# Fitting a nanobody to an archaeal nucleotidyltransferase domain

How do you cover exposed hydrophobic side chains when charged ones, which are costly to strip of water, sit right beside them? That is the problem on this archaeal polymerase beta nucleotidyltransferase domain-containing protein, where a largely helical site mixes tryptophans, leucines and isoleucines with glutamates and lysines.

Target sequence: MNDSNYLNEIKKDLKKLDEFWVVVYGSVLSNYYIPHKSDIDIAIITQKREKTSNILIWENTWGAFSESLDIKIFELLPLSIKIEVIGNYQVIFGNPLEISEYFYHYRAIWKDMVHRIESNRFKNIEEKITLLEQREK

Starting nanobody: QLQLVESGGGLVQPGGSLRLSCEASGFTFSISAIGWYRQAPGKQRELVAFINHNGSPNYADSVKGRFTISRDNAKNTVYLQMNSLRPEDTAIYYCAALDYSDYSMRKYWGKGTPVTVSS

Here is the predicted structure of the unmutated complex.
């Protein structure tokens, strides 16, 4: 079975999420994916800044989809995991250019944070936590 | 890490009642939701009920009006009161929790407690 047929089945399964931007990432995009043995990593991009709203969206996915779908809320992910998603994804719902532009902001934050951490390892841990809280709020 | 310990399962007659408990413990936590799944032999695991972090309950259609989920925050414990039990409620019941604080959103599972409803 080719990847486009499999992704079309994923899209049908995820129809309830079509109001959000949705991407697949991780092993489903690799040659090592094993159907029926591997989970499918899904990120919902809510474009909401409020943590409580995002937590509620995540909770509402509980029990709504197959347990083989590993569903995350992009905005709730730690920045390092956000960068993993941004590095290799395929769009299920949403405009790819708008998603890419949204992701650009997180790349810029990551570059700045990595540079500051490498330059001032111990002092910048508190700054890193503060920056992530401001961006994730 | 978050640990979930279930108790209260057993054998009960149809129409009877049973109360399951799930005690959550751990060193780092920010539990966003906690609840119950069940799995009957040869069937897929299904969500039964959960409480989100706001305290709002949610129920599967098959148990609405018969099961009640509640939370005691002081004891870090969630209860599932199961009334009007039917043979089709026979399953292993698993406590499960969504934990936001673990740097990537995860589900945590208990080991399960068996419930048998038979005459």
């Amino acid at each position: 079975m080719n990847d486009s047929n499999y992704l079309n089945e994923i899209k049908k399964d995820l129809k309830k999420l079509d109001e959000f931007w949705v991407v697949v990432y991780g092993s489903v995009l690799s040659n090592y994916y094993i159907p029926h043995k591997s989970d499918i990593d899904i990120a919902i991009i809510t474009q909401k800044r409020e943590k409580t709203s995002n937590i509620l969206i995540w909770e509402n996915t509980w029990g709504a989809f197959s347990e083989s779908l590993d569903i995350k809320i992009f905005e709730l992910l730690p920045l390092s995991i956000k960068i993993e998603v941004i590095g290799n994804y395929q769009v299920i719902f949403g405009n790819p250019l708008e998603i890419s532009e949204y992701f650009y902001h997180y790349r810029a934050i990551w570059k700045d944070m990595v540079h500051r951490i490498e330059s001032n390892r111990f002092k910048n841990i508190e700054e890193k936590i503060t920056l992530l809280e401001q961006r994730e709020k | 890490q978050l640990q979930l310990v279930e108790s209260g399962g057993g054998l009960v007659q149809p129409g009877g009642s049973l109360r399951l408990s799930c005690e959550a413990s751990g060193f780092t936590f920010s539990i966003s939701a906690i609840g119950w799944y069940r799995q009957a032999p040869g069937k897929q695991r299904e969500l039964v009920a959960f409480i989100n972090h706001n305290g709002s309950p949610n129920y599967a259609d098959s148990v609405k009006g018969r099961f009640t989920i509640s939370r005691d925050n002081a004891k870090n414990t969630v209860y599932l009161q199961m009334n009007s039990l039917r043979p089709e409620d026979t399953a292993i019941y698993y406590c499960a929790a969504l934990d936001y604080s673990d740097y990537s959103m995860r589900k945590y599972w208990g080991k399960g407690t068996p419930v048998t409803v038979s005459s």

Every structure and binding effect here is computed rather than measured. Each round makes one replacement in the binder and compares it with the running best, initially the starting nanobody.

## Round 1: A33→R

Basically, A33→R pushes predicted binding downward. The CDR1 alanine nestles against target E59 and W62, while the arginine variant has no reliable modelled pose. Arginine could pair with a glutamate, but probably lacks the room here.

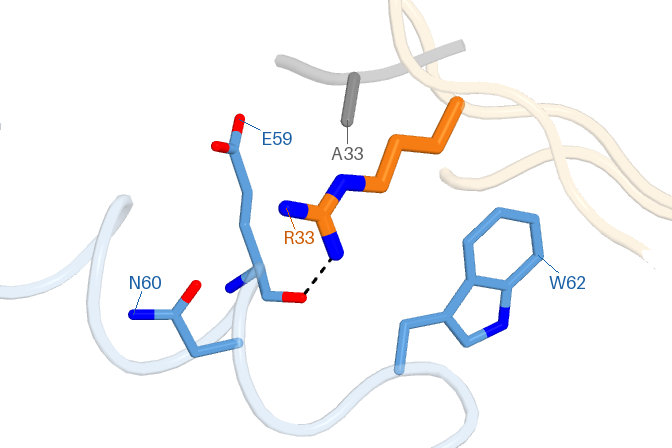
A33→R, with the old side chain gray, the new one orange, and target E59, N60 and W62 blue. Only one of the repeated predictions is pictured each time, with dashes for its possible hydrogen bonds; only those that persist from model to model count as bonds in the text.

## Round 2: K107→F

In terms of predicted binding, K107→F is a step backward from the running best. This CDR3 lysine leans on target W62 and forms a salt bridge with target E67. Phenylalanine cannot supply that charge pairing, which may be why the variant cannot be placed confidently.

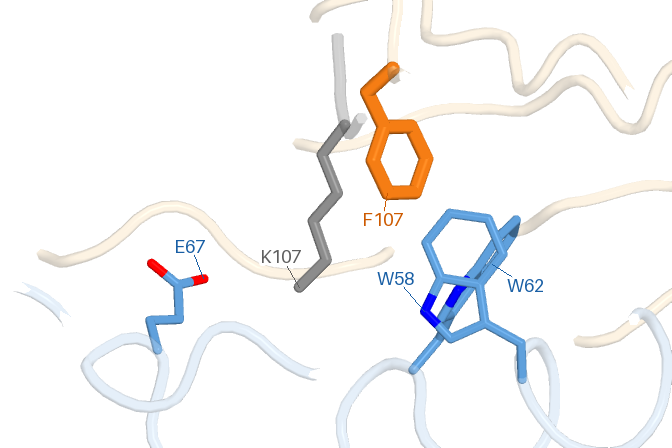
K107→F beside target W58, W62 and E67.

## Round 3: F50→M

Putting F50→M into the binder is expected to leave binding about the same. Both CDR2 side chains rest on target W62, so methionine seems an adequate hydrophobic substitute, although binder L47 loses target W62 and binder H53 loses target I55. F50 stays.

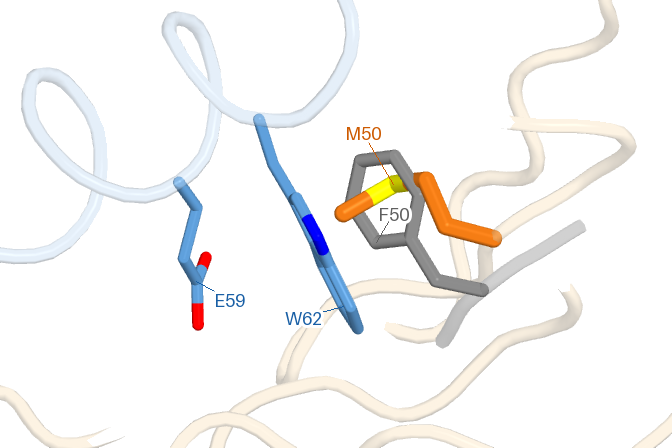
F50→M beside target E59 and W62.

## Round 4: S32→E

Basically, S32→E lowers modelled binding. The CDR1 serine only grazes target I55, W58 and E59, and with glutamate no convincing complex emerges. Repulsion from target E59 is a plausible cause.

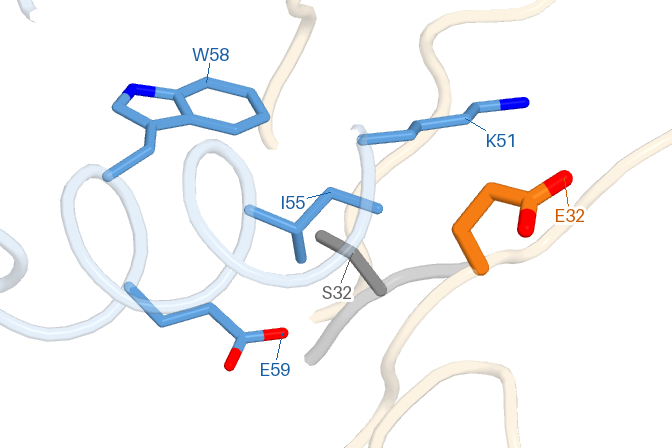
S32→E with target K51, I55, W58 and E59.

## Round 5: N52→Y

For predicted binding, N52→Y falls behind the running best. The CDR2 asparagine brushes target L56 and E59, whereas tyrosine leaves the binder's placement uncertain. Its ring may be too large for the gap.

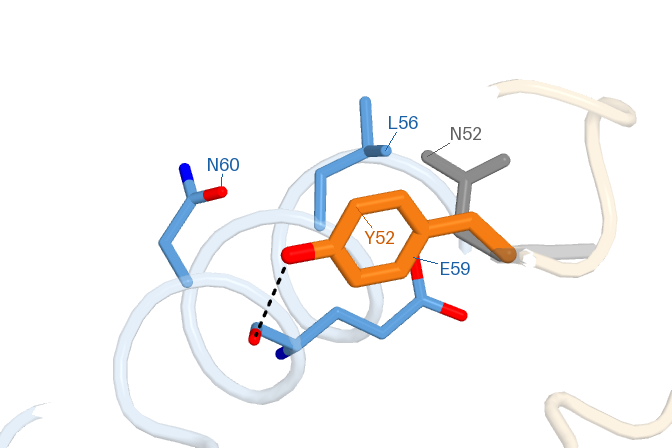
N52→Y near target L56, E59 and N60.

## Round 6: Y103→F

Adding Y103→F is predicted to make no real difference to binding. Either CDR3 ring lies against target P78, suggesting that the hydroxyl contributes little in this design. The starting nanobody remains the running best.

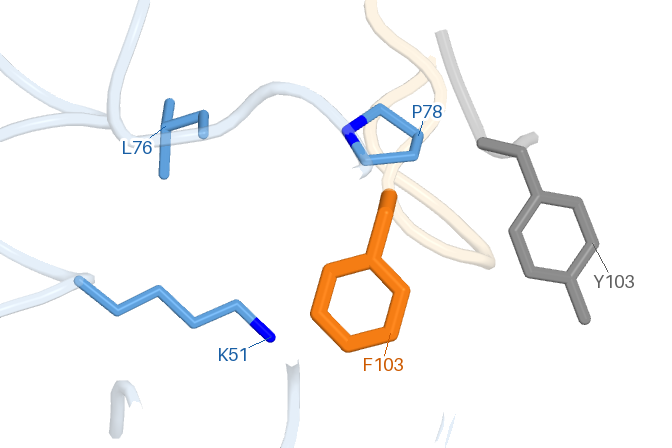
Y103→F with target K51, L76 and P78.

## Round 7: N52→T

Basically, N52→T pushes predicted binding upward. Where asparagine only skims target L56 and E59, threonine settles against both, perhaps because its compact, methyl-bearing branch fits where tyrosine's ring does not. Binder A33 gains a backbone hydrogen bond to target E59, while binder L47 loses target G63 and binder M105 loses its backbone bond to target K72. The replacement is carried forward.

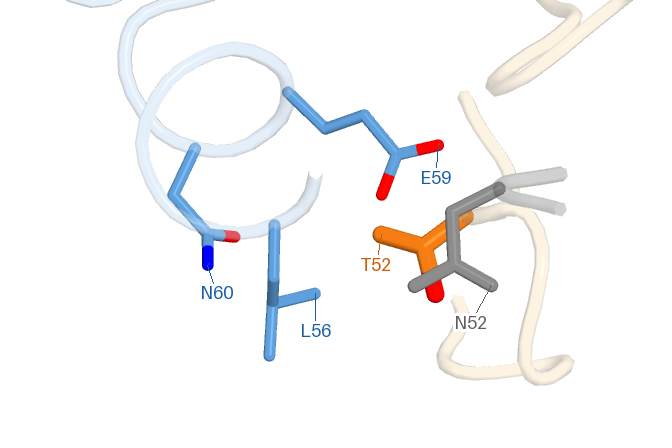
N52→T near target L56, E59 and N60.

## Round 8: F50→V

In terms of computed binding, F50→V is neither a gain nor a loss relative to the running best. Valine still reaches target W62. Binder Y100 trades its contact with target K51 for a hydrogen bond to target E59, possibly offsetting the backbone bonds that binder A33 and S104 lose to target E59 and K72. F50 is retained.

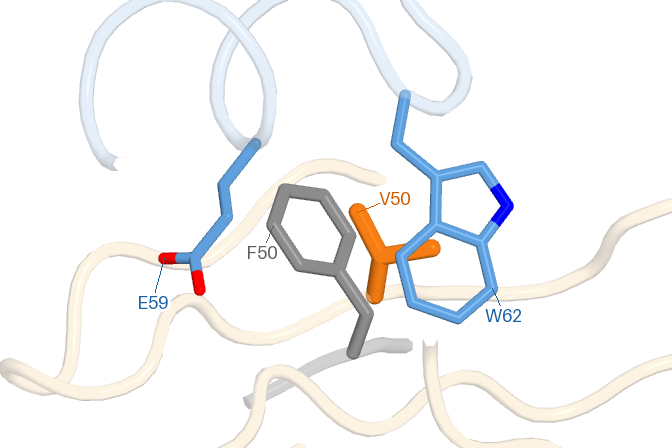
F50→V beside target E59 and W62.

## Round 9: S32→D

Adding S32→D is expected to make binding much weaker. The serine now sits against target E59, and the aspartate variant has no dependable pose. Both acids fare poorly here, consistent with repulsion between neighbouring carboxylates.

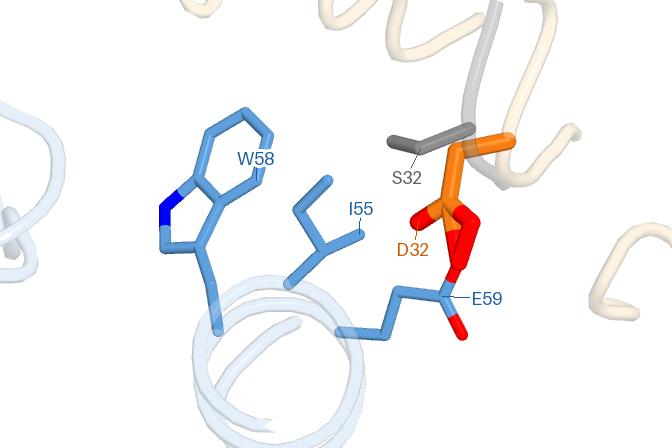
S32→D with target I55, W58 and E59.

## Round 10: I31→L

Basically, I31→L sends predicted binding sharply upward. The CDR1 isoleucine has no steady target contact, and leucine only brushes target I55 and E59, so the benefit may be indirect, with the shifted branch letting the loops settle differently.

In CDR3, Y100 now lies against target L76 and hydrogen-bonds to its backbone, and M105 regains the backbone bond to target K72 as S104 loses its own. Binder L98 and K107 give up contact with target E59 and W62, respectively. L31 joins the running best.

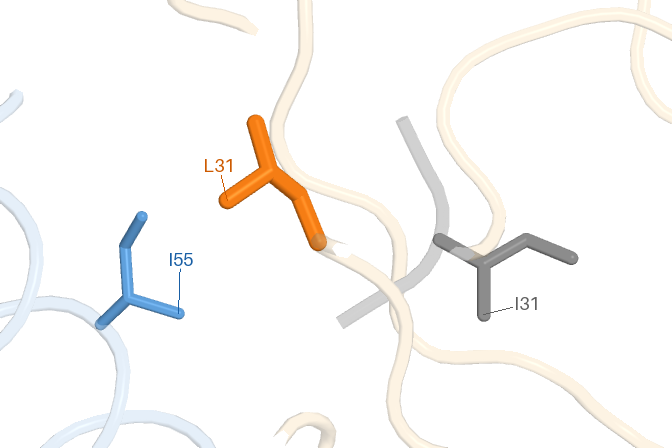
I31→L near target I55, with the old binder laid onto the new pose.

## Round 11: A33→Y

In terms of modelled binding, A33→Y is a long step backward. Alanine fits against target E59 and W62, close enough for a backbone hydrogen bond to the glutamate. Tyrosine yields no trustworthy pose and, like arginine, probably overfills the space.

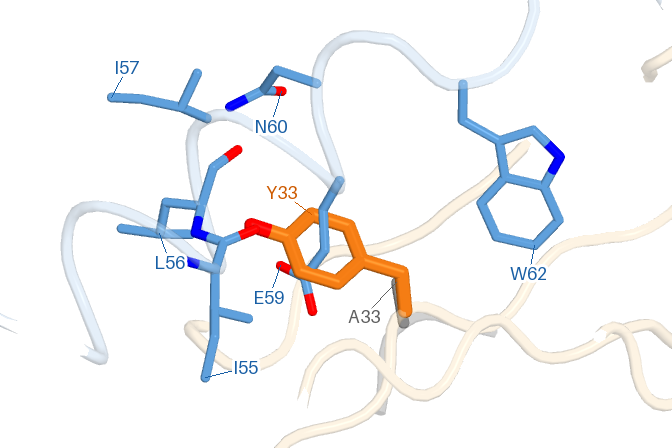
A33→Y laid onto the earlier design's pose, among target I55, L56, I57, E59, N60 and W62.

## Round 12: N54→M

With N54→M in the binder, binding is predicted to be weaker. The CDR2 asparagine rests on target L56, which methionine hardly touches despite being more hydrophobic. Binder Y100 picks up target W58 but loses its hydrogen bond to the target L76 backbone, which may add to the cost.

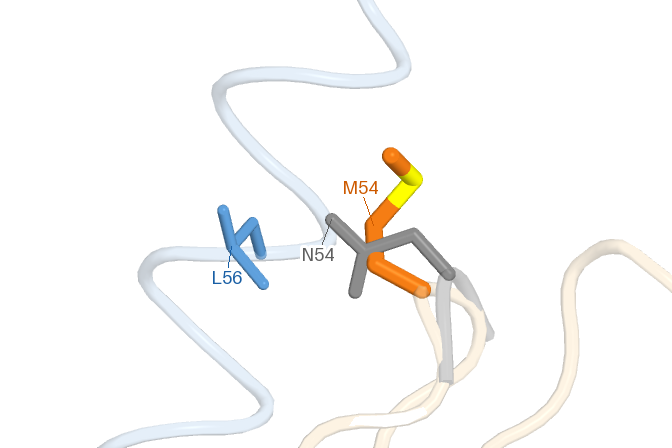
N54→M beside target L56.

## Round 13: L98→I

Basically, L98→I drives predicted binding steeply downward. This CDR3 leucine spans target W58 and W62, and its isomer gives no reliable complex. Branching nearer the backbone may spoil the fit against the two rings.

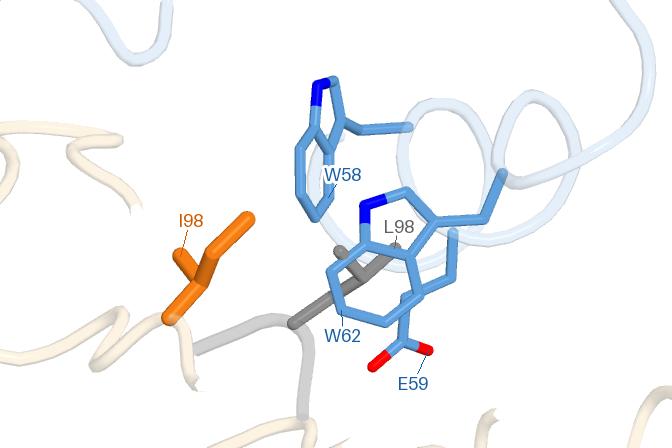
L98→I with target W58, E59 and W62.

## Round 14: D99→V

In terms of predicted binding, D99→V improves on the running best. Both CDR3 residues merely graze target W58, but binder Y103 now contacts target E133 and hydrogen-bonds to its backbone. Valine may reshape the loop, or help by removing a negative charge near an acidic surface. It is carried forward.

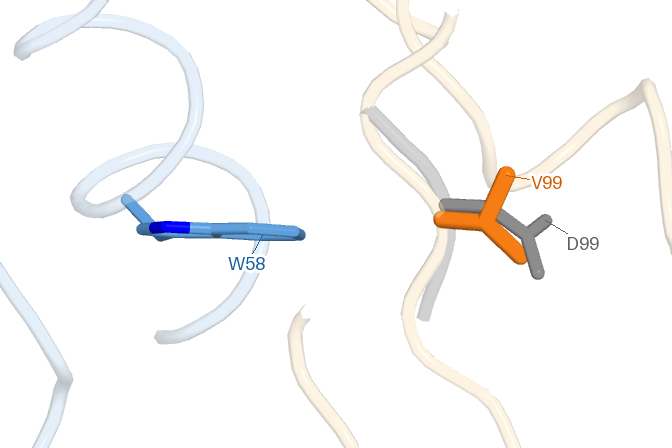
D99→V beside target W58.

## Round 15: A33→K

Adding A33→K is expected to make binding far weaker. Alanine's snug contact with target E59 and W62 gives way to an uncertain pose. As with arginine, size seems to outweigh any attraction to the glutamate.

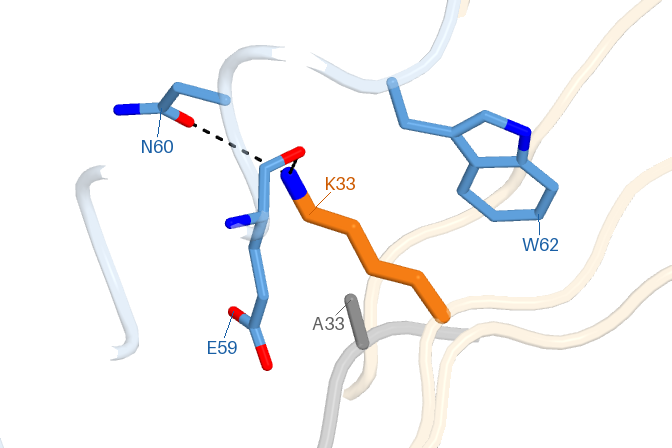
A33→K near target E59, N60 and W62.

## Round 16: F50→V

Basically, F50→V now pushes computed binding far downward. Valine still touches target W62, as binder K107 does again, but binder Y103 and M105 lose their hydrogen bonds to target E133 and K72. The same replacement is neutral before L31 and V99 arrive, so the newer arrangement may depend more on the large ring. F50 stays.

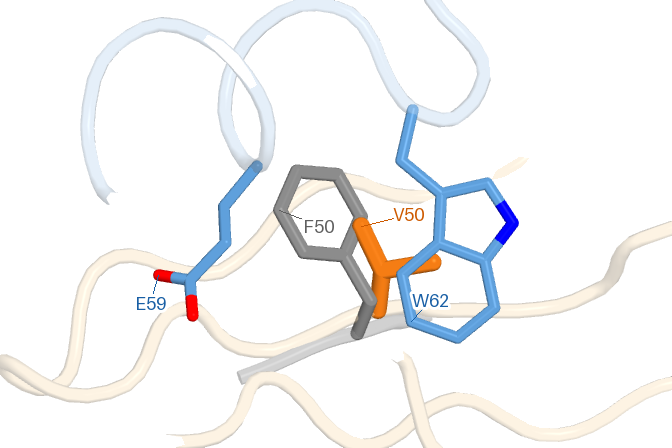
F50→V with target E59 and W62.

## What the predictions favor

The overall best design combines I31→L, N52→T and D99→V, and is predicted to bind far better than the start, with a confidently modelled interface.

Final sequence: QLQLVESGGGLVQPGGSLRLSCEASGFTFSLSAIGWYRQAPGKQRELVAFITHNGSPNYADSVKGRFTISRDNAKNTVYLQMNSLRPEDTAIYYCAALVYSDYSMRKYWGKGTPVTVSS

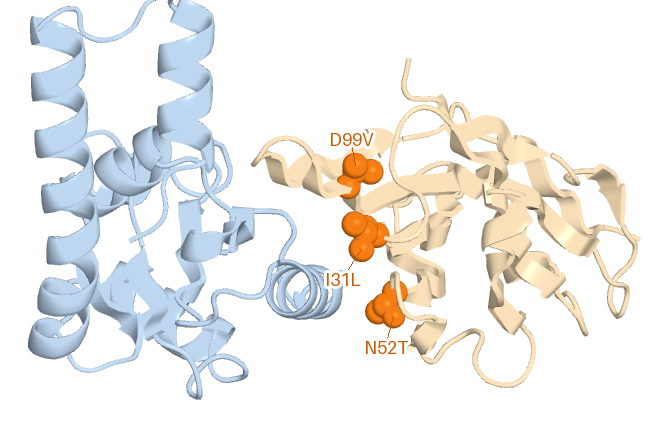
The whole final complex, with the target pale blue, the binder pale orange, and the side chains that differ from the start as orange spheres.

The predictions favor a hydrophobic cradle around target W62, built from binder A33, F50, A96 and L98 plus framework Y37 and L47. Position 33 suits tiny alanine, 98 prefers leucine to isoleucine, and phenylalanine is the safest choice at 50. Binder M105, Y100 and Y103 extend the cover over target L76, L77 and P78, though M105 and Y100 are never varied.

The target's glutamates get polar partners: E59 has hydrogen bonds from binder H53 and the A33 backbone, and E67 pairs with binder K107. Around this core, the predictions favor leucine at binder position 31, compact threonine at 52, asparagine over methionine at 54, and valine at 99, so even residues that hardly meet the target can matter.

They disfavor bulk at 33, acids at 32, a large ring at 52 and trading the charge at 107 for a ring. They also caution against assuming that a neutral replacement stays neutral once other positions change.